Interviewer: What is the starting design, and how does it sit on its target, a GFA family protein from an unclassified Caballeronia?

Target: MSRQFIHEGHCACGAVRVRVFAEPNEVNLCHCMTCRRIHGAPFGVYAIFARDAVEVSGDTIGWESSATGRRHHCPTCGSPVYLAFDGVPEIEVPTGIFDEIGLYPPEYEIWRDTAEPWHDAQGRPRYVRSRPQ

Starting nanobody: QVQLQESGGGLVQAGGSLRLSCAASGNTDSIIRTGWYRQAPGKEREFVASISLAGYTNYADSVKGRFTISRDNAKNTVYLQMNSLKPEDTAVYYCAVRDLRLSPGFGEMDYWGQGTQVTVSS

A model of the two together, with the target as the first chain:
Amino acid sequence: MSRQFIHEGHCACGAVRVRVFAEPNEVNLCHCMTCRRIHGAPFGVYAIFARDAVEVSGDTIGWESSATGRRHHCPTCGSPVYLAFDGVPEIEVPTGIFDEIGLYPPEYEIWRDTAEPWHDAQGRPRYVRSRPQ
Amino acid sequence: QVQLQESGGGLVQAGGSLRLSCAASGNTDSIIRTGWYRQAPGKEREFVASISLAGYTNYADSVKGRFTISRDNAKNTVYLQMNSLKPEDTAVYYCAVRDLRLSPGFGEMDYWGQGTQVTVSS
Repeated sequence: MSRQFIHEGHCACGAVRVRVFAEPNEVNLCHCMTCRRIHGAPFGVYAIFARDAVEVSGDTIGWESSATGRRHHCPTCGSPVYLAFDGVPEIEVPTGIFDEIGLYPPEYEIWRDTAEPWHDAQGRPRYVRSRPQ
Repeated sequence: QVQLQESGGGLVQAGGSLRLSCAASGNTDSIIRTGWYRQAPGKEREFVASISLAGYTNYADSVKGRFTISRDNAKNTVYLQMNSLKPEDTAVYYCAVRDLRLSPGFGEMDYWGQGTQVTVSS
């Protein structure tokens, strides 16, 4: 707790807090069906950080969403808080948990074939798939 | 396929500056992150700096405040400005990119340059 964080956020009820100590490596917008269902929304937006740049406080419940991927959420309110993969030195944080608005505009979009037909990519590159692992 | 060409390396006295360039050519429209890495003799390659498609930047702790990564989109070129160089910065510096079309494992780079030597004398 002696490090200076750059930005912070928390789950809806406040029981789980996230602090970041660096800029993200990338920010994406994902239309895949898992992201839609996990968030109850037409897409998810994720800021991807080096694992050691993110501090998570409070207990989370992990769900194994793929062979190596685990999505973590608050056990009290259900908010998704982060996604991590075995052996990957990066962690993905849904941008909706951050307190400050406008921090992390997405740079590109993936899984475009399940995007809502009313979605406007605003000039962002859109890919059919990506990030297979 | 993407080709990367590093330039700008050389010999410099401690405290000096160098600017490395990484020019990308070929199918560059799916590049979403460009990074600089370095490898000293007998050591493992280590991360130095990266810049994302929209300009998010990150640095290894050992170079923060001394090195700056930047990009010129018109030239498809990424730069690493290295100031206040130390003998510990001596290494071969590699440019690398992540390309969404290739879909490698997370955190891995898809194309690598051949490297450029930086030698910092005391």

Designer: Its CDR2 loop lies against the target's Glu23 to Val27 stretch and Glu107. CDR1 and CDR3 each offer an arginine to target Glu26 and also reach target Tyr108 and Tyr127. Numbering is sequential along each chain, not by an antibody scheme. All structures and binding effects here are computed, not measured.

Interviewer: In CDR2, Ala54 rests against target Glu107 and makes a backbone hydrogen bond to it. What does A54L do?

Designer: Predicted binding is improved, so it is kept. Leucine makes the same contacts, which leaves the gain unexplained, though it may cover more surface.

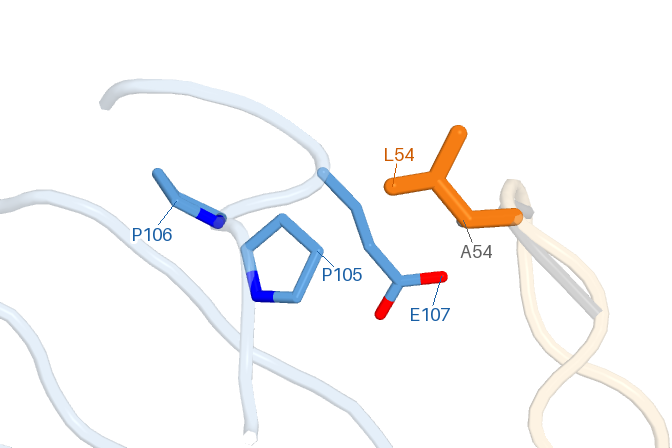
A54L near target Pro105, Pro106 and Glu107, with the old side chain gray, the new one orange and target residues blue. Each close-up shows one of several predicted models, with close polar atoms joined by dashes; the discussion ignores those that don't recur across predictions.

Interviewer: Arg98 in CDR3 forms a salt bridge with target Glu26. What about R98K?

Designer: Computed binding goes down, and arginine stays. Lysine still touches Glu26 and pairs with its charge, so arginine's reach or broad guanidinium group probably matters too.

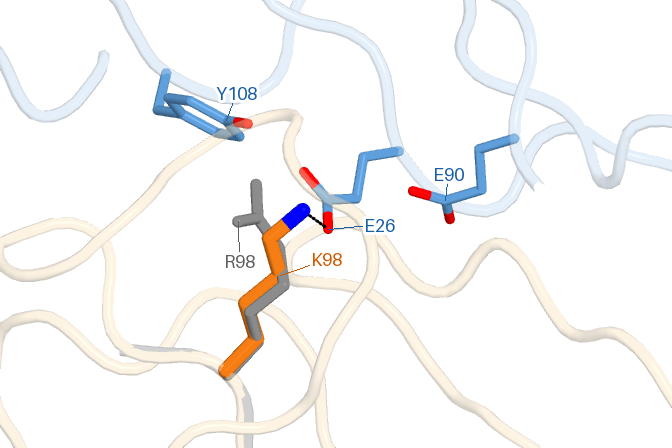
R98K with target Glu26, Glu90 and Tyr108.

Interviewer: And I32F+L53I+G107S? Ile32 in CDR1 contacts target Glu26 and Tyr108, Leu53 in CDR2 meets target Glu107 and Pro125, and Gly107 in CDR3 grazes target Glu90.

Designer: This candidate is predicted to be strongly deleterious and is dropped. The nanobody can no longer be placed reliably, so contacts offer no explanation and no single mutation can be blamed.

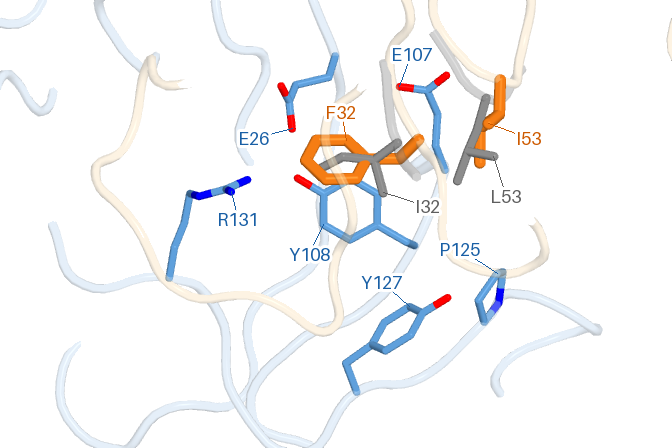
I32F and L53I with target Glu26, Glu107, Tyr108 and Pro125.

Interviewer: Tyr56 in CDR2 sits against target Pro24, Val27, Tyr104 and Glu107, and hydrogen-bonds to the backbone of Pro105. How does Y56F fare?

Designer: Computed binding goes up, making this the best design so far. Phenylalanine loses the hydrogen bond but keeps the other neighbors and adds target Glu23. This partly nonpolar patch may prefer a ring with no hydroxyl to bury.

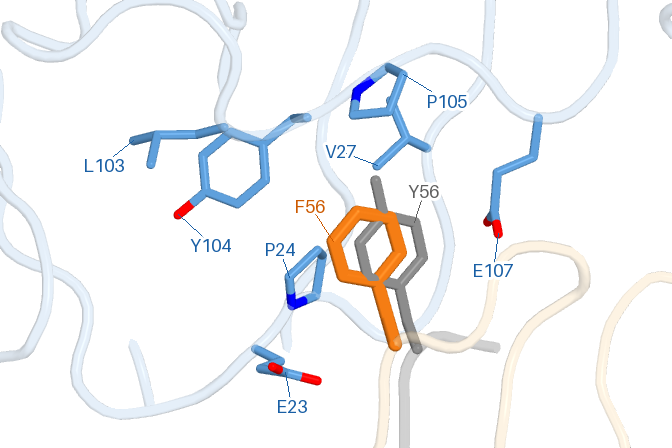
Y56F among target Glu23, Pro24, Val27, Tyr104 and Pro105.

Interviewer: In CDR3, Pro104 and Gly105 make no lasting contact, while Phe106 leans on target Phe85, Val88 and Arg131. What happens with P104S+G105R+F106G?

Designer: The trio is predicted to be beneficial and carries forward. Arg105 now lies against target Phe85, Ser104 brushes target Arg131, and Gly106 skims target Val88 to Glu90. Arginine may suit an aromatic ring with acidic neighbors, but this candidate cannot separate the mutations.

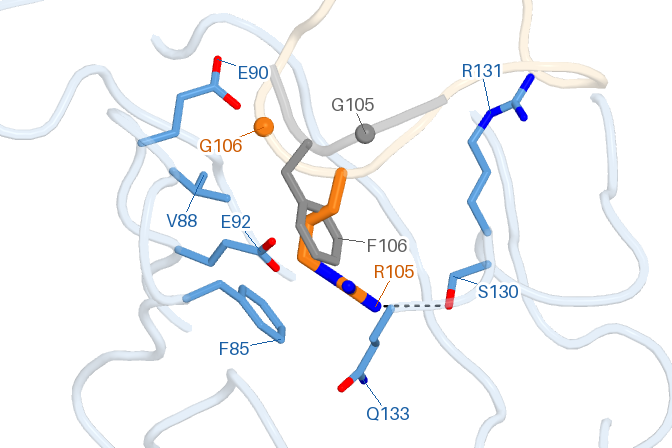
G105R and F106G with target Phe85, Val88, Glu90 and Glu92.

Interviewer: Back at binder Arg98 and its salt bridge to target Glu26, what does R98F do?

Designer: It is predicted to impair binding greatly and is discarded. Phenylalanine hardly reaches Glu26. Contacts shift elsewhere too: CDR1 gains some with target Tyr127, while binder Leu53 and Leu100 leave target Pro125. Together with the lysine result, this suggests that both arginine's charge and its shape count.

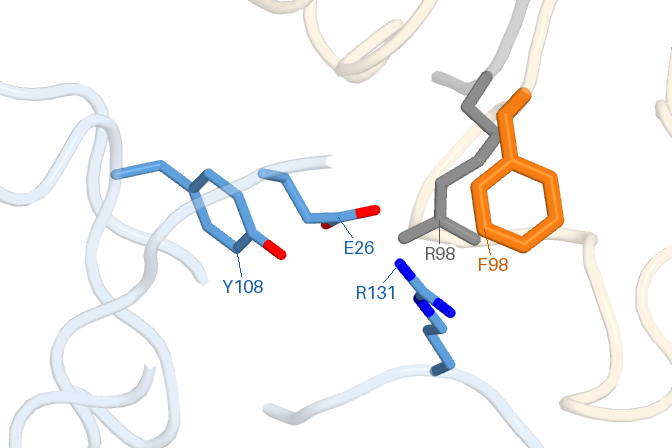
R98F with target Glu26, Tyr108 and Arg131.

Interviewer: Binder Gly106 only skims target Val88, Pro89 and Glu90. What if G106F restores the ring?

Designer: Predicted binding is essentially unchanged, so glycine stays. The ring contacts target Ile48, Phe85 and Val88, but binder Arg105 loses Phe85. One contact seems to replace the other.

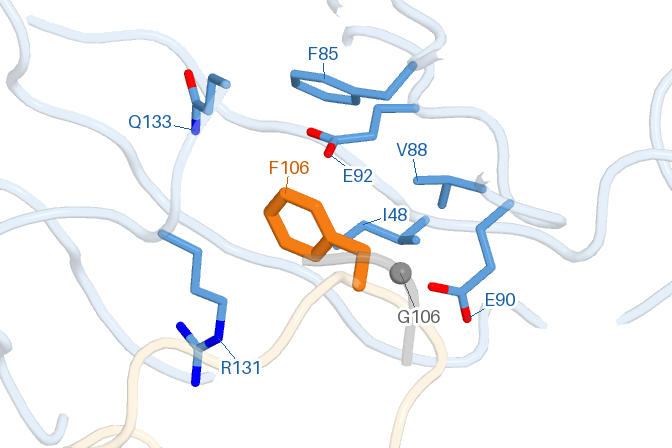
G106F with target Ile48, Phe85 and Val88.

Interviewer: What about F56Y+T57P+R105Y? Binder Phe56 occupies the patch around target Pro24, Thr57 beside it makes a backbone hydrogen bond to target Glu23, and binder Arg105 meets target Phe85.

Designer: Computed binding goes down sharply, and none is kept. Pro57 loses that hydrogen bond, Tyr56 loses contact with Glu23, and Tyr105 finds no stable partner. Proline's lack of a backbone NH may contribute, as may undoing Y56F, but their shares are unknown.

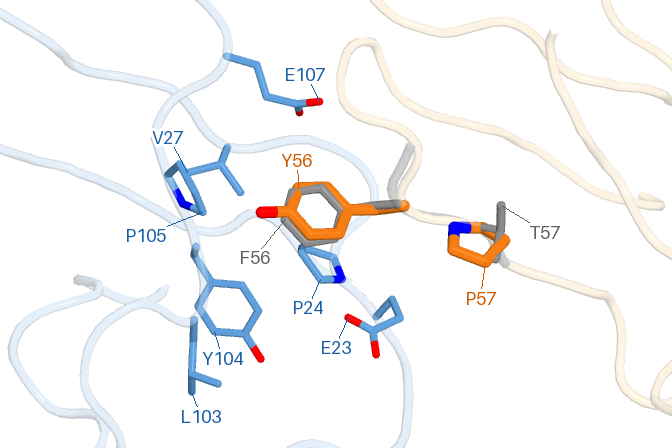
F56Y and T57P with target Glu23, Pro24, Val27 and Tyr104.

Interviewer: Arg101 in CDR3 rests on target Tyr127 and makes a backbone hydrogen bond to it. How does R101K compare?

Designer: It is predicted to be neutral and is not adopted. Lysine preserves both interactions, which apparently do not need arginine's tip.

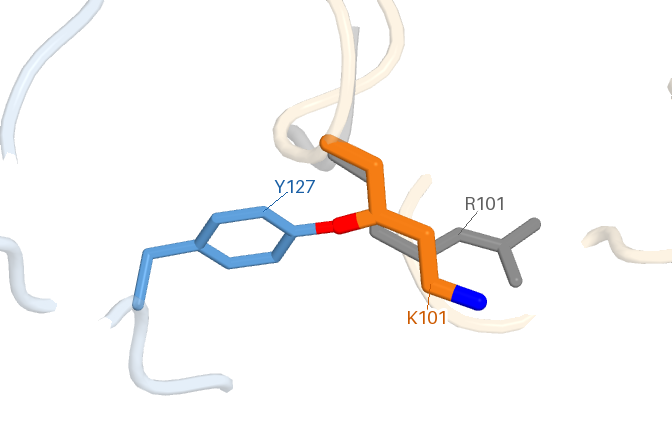
R101K beside target Tyr127.

Interviewer: Binder Phe56 touches target Glu23, Pro24, Val27, Tyr104 and Glu107. What comes of F56H?

Designer: Predicted binding is greatly reduced, so phenylalanine remains. Histidine hydrogen-bonds to Glu23 and keeps Pro24 but loses the rest, and binder Arg101 loses its bond to target Tyr127. As with tyrosine, a more polar ring seems less suitable here, and this one is also smaller.

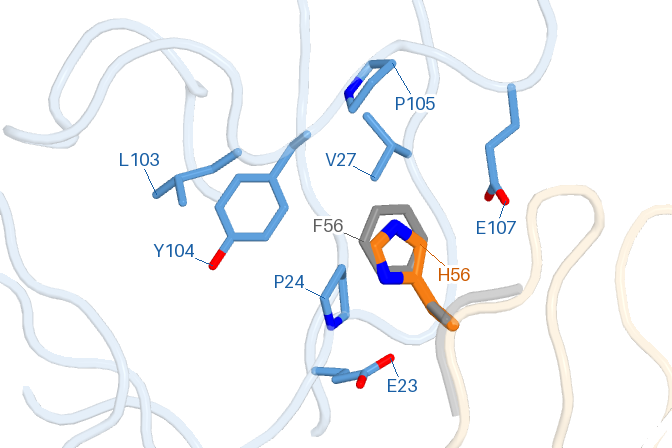
F56H among target Glu23, Pro24, Val27, Tyr104 and Glu107.

Interviewer: And L53S? Binder Leu53 lies against target Glu107 and Pro125, with a backbone hydrogen bond to the glutamate.

Designer: That is predicted to impair binding, so leucine stays. Serine keeps the backbone bond and adds another hydrogen bond to Glu107, which apparently cannot make up for the lost packing.

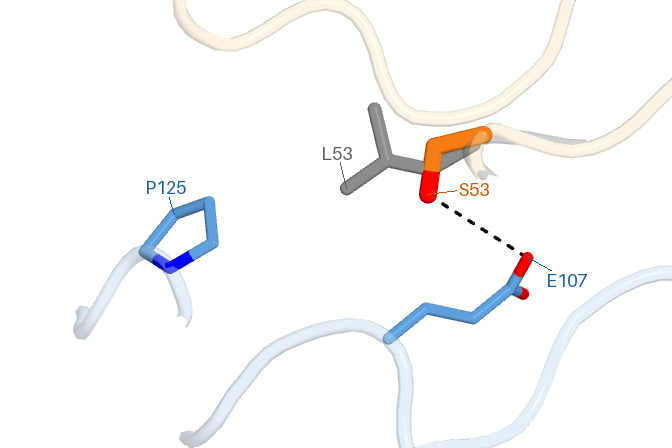
L53S with target Glu107 and Pro125.

Interviewer: Ser103 in CDR3 just brushes target Arg131. What does S103N do?

Designer: Computed binding holds about level, and the best design so far stands. Asparagine grazes target Arg129 instead, probably trading one marginal contact for another.

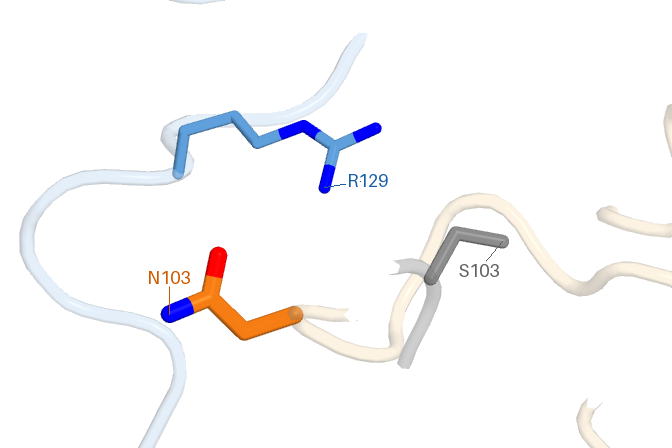
S103N near target Arg129, with the old binder laid onto the new pose.

Interviewer: Its neighbor Ser104 also touches target Arg131 lightly. What about S104A?

Designer: The mutation is predicted to be neutral and is left out. Alanine makes only glancing contact with target Pro132 and Gln133, suggesting that the serine hydroxyl contributes little.

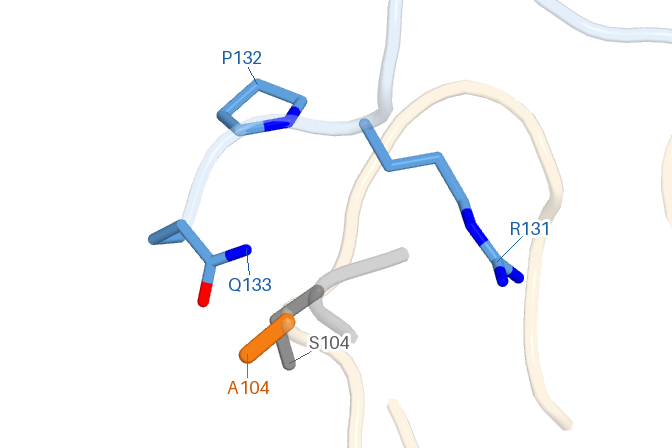
S104A with target Arg131, Pro132 and Gln133.

Interviewer: Arg33 in CDR1 lies against target Asn25 and Glu26, forming salt bridges with Glu26 and Glu90. How does R33Q fare?

Designer: It is predicted to be highly deleterious, so arginine is retained. Glutamine hydrogen-bonds to the Asn25 backbone but forms neither salt bridge. Binder Ile32, Leu100 and Arg101 also lose contacts, although Ser30 and Arg105 gain some. The charge likely helps anchor the whole pose.

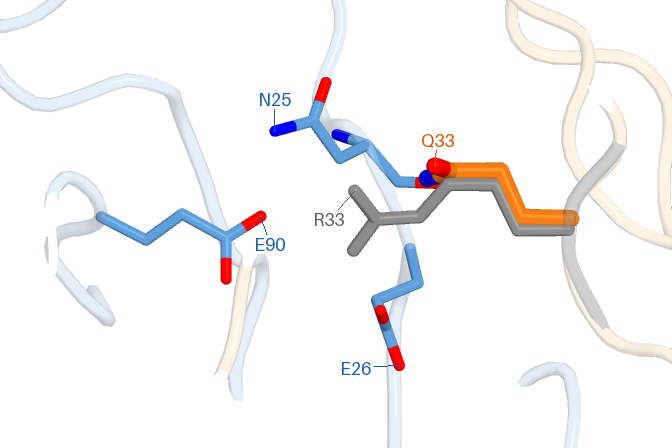
R33Q with target Asn25, Glu26 and Glu90.

Interviewer: Returning to binder Ser103 and its faint contact with target Arg131, what happens with S103W?

Designer: Predicted binding is improved, and the mutation is kept. Tryptophan settles against target Tyr108, Ile110 and Tyr127 and hydrogen-bonds to Tyr108. Its large indole ring probably reaches a hydrophobic surface that serine and asparagine cannot.

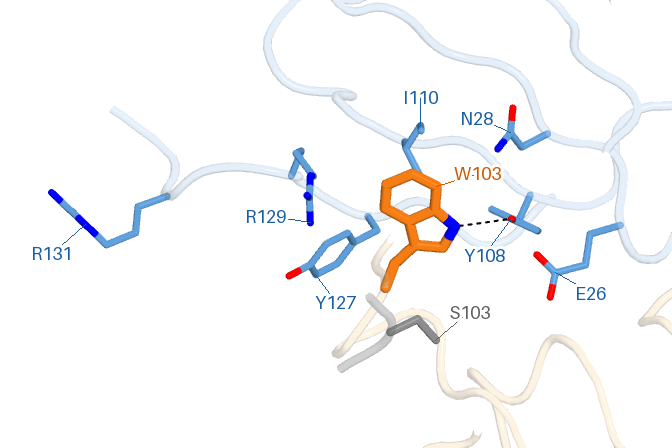
S103W with target Tyr108, Ile110 and Tyr127.

Interviewer: Which design is best overall?

Designer: The one carrying A54L+Y56F+S103W+P104S+G105R+F106G. Its predicted binding is greatly improved over the start, with a confidently modelled interface in which binder Arg105 also forms a salt bridge with target Glu92.

Final nanobody: QVQLQESGGGLVQAGGSLRLSCAASGNTDSIIRTGWYRQAPGKEREFVASISLLGFTNYADSVKGRFTISRDNAKNTVYLQMNSLKPEDTAVYYCAVRDLRLWSRGGEMDYWGQGTQVTVSS

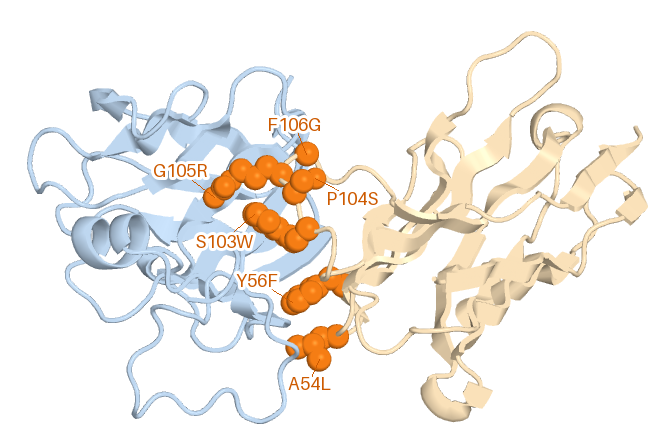
The whole final complex, with the target pale blue, the binder pale orange and side chains that differ from the start as orange spheres.

Interviewer: So what does this target want from a binder?

Designer: The predictions favor arginines at binder positions 33 and 98, facing the acidic patch around target Glu26. In CDR2, they favor leucines at 53 and 54 beside target Glu107, and phenylalanine at 56 against target Pro24, Val27 and Tyr104. In CDR3, they favor tryptophan at 103 on target Tyr108, Ile110 and Tyr127. Binder Arg105 looks well placed, though its effect is never isolated, while positions 101, 104 and 106 tolerate the single mutations tried. The predictions argue against replacing the anchoring arginines, even with lysine at 98, and against trading nonpolar packing at 53 or 56 for a hydrogen bond.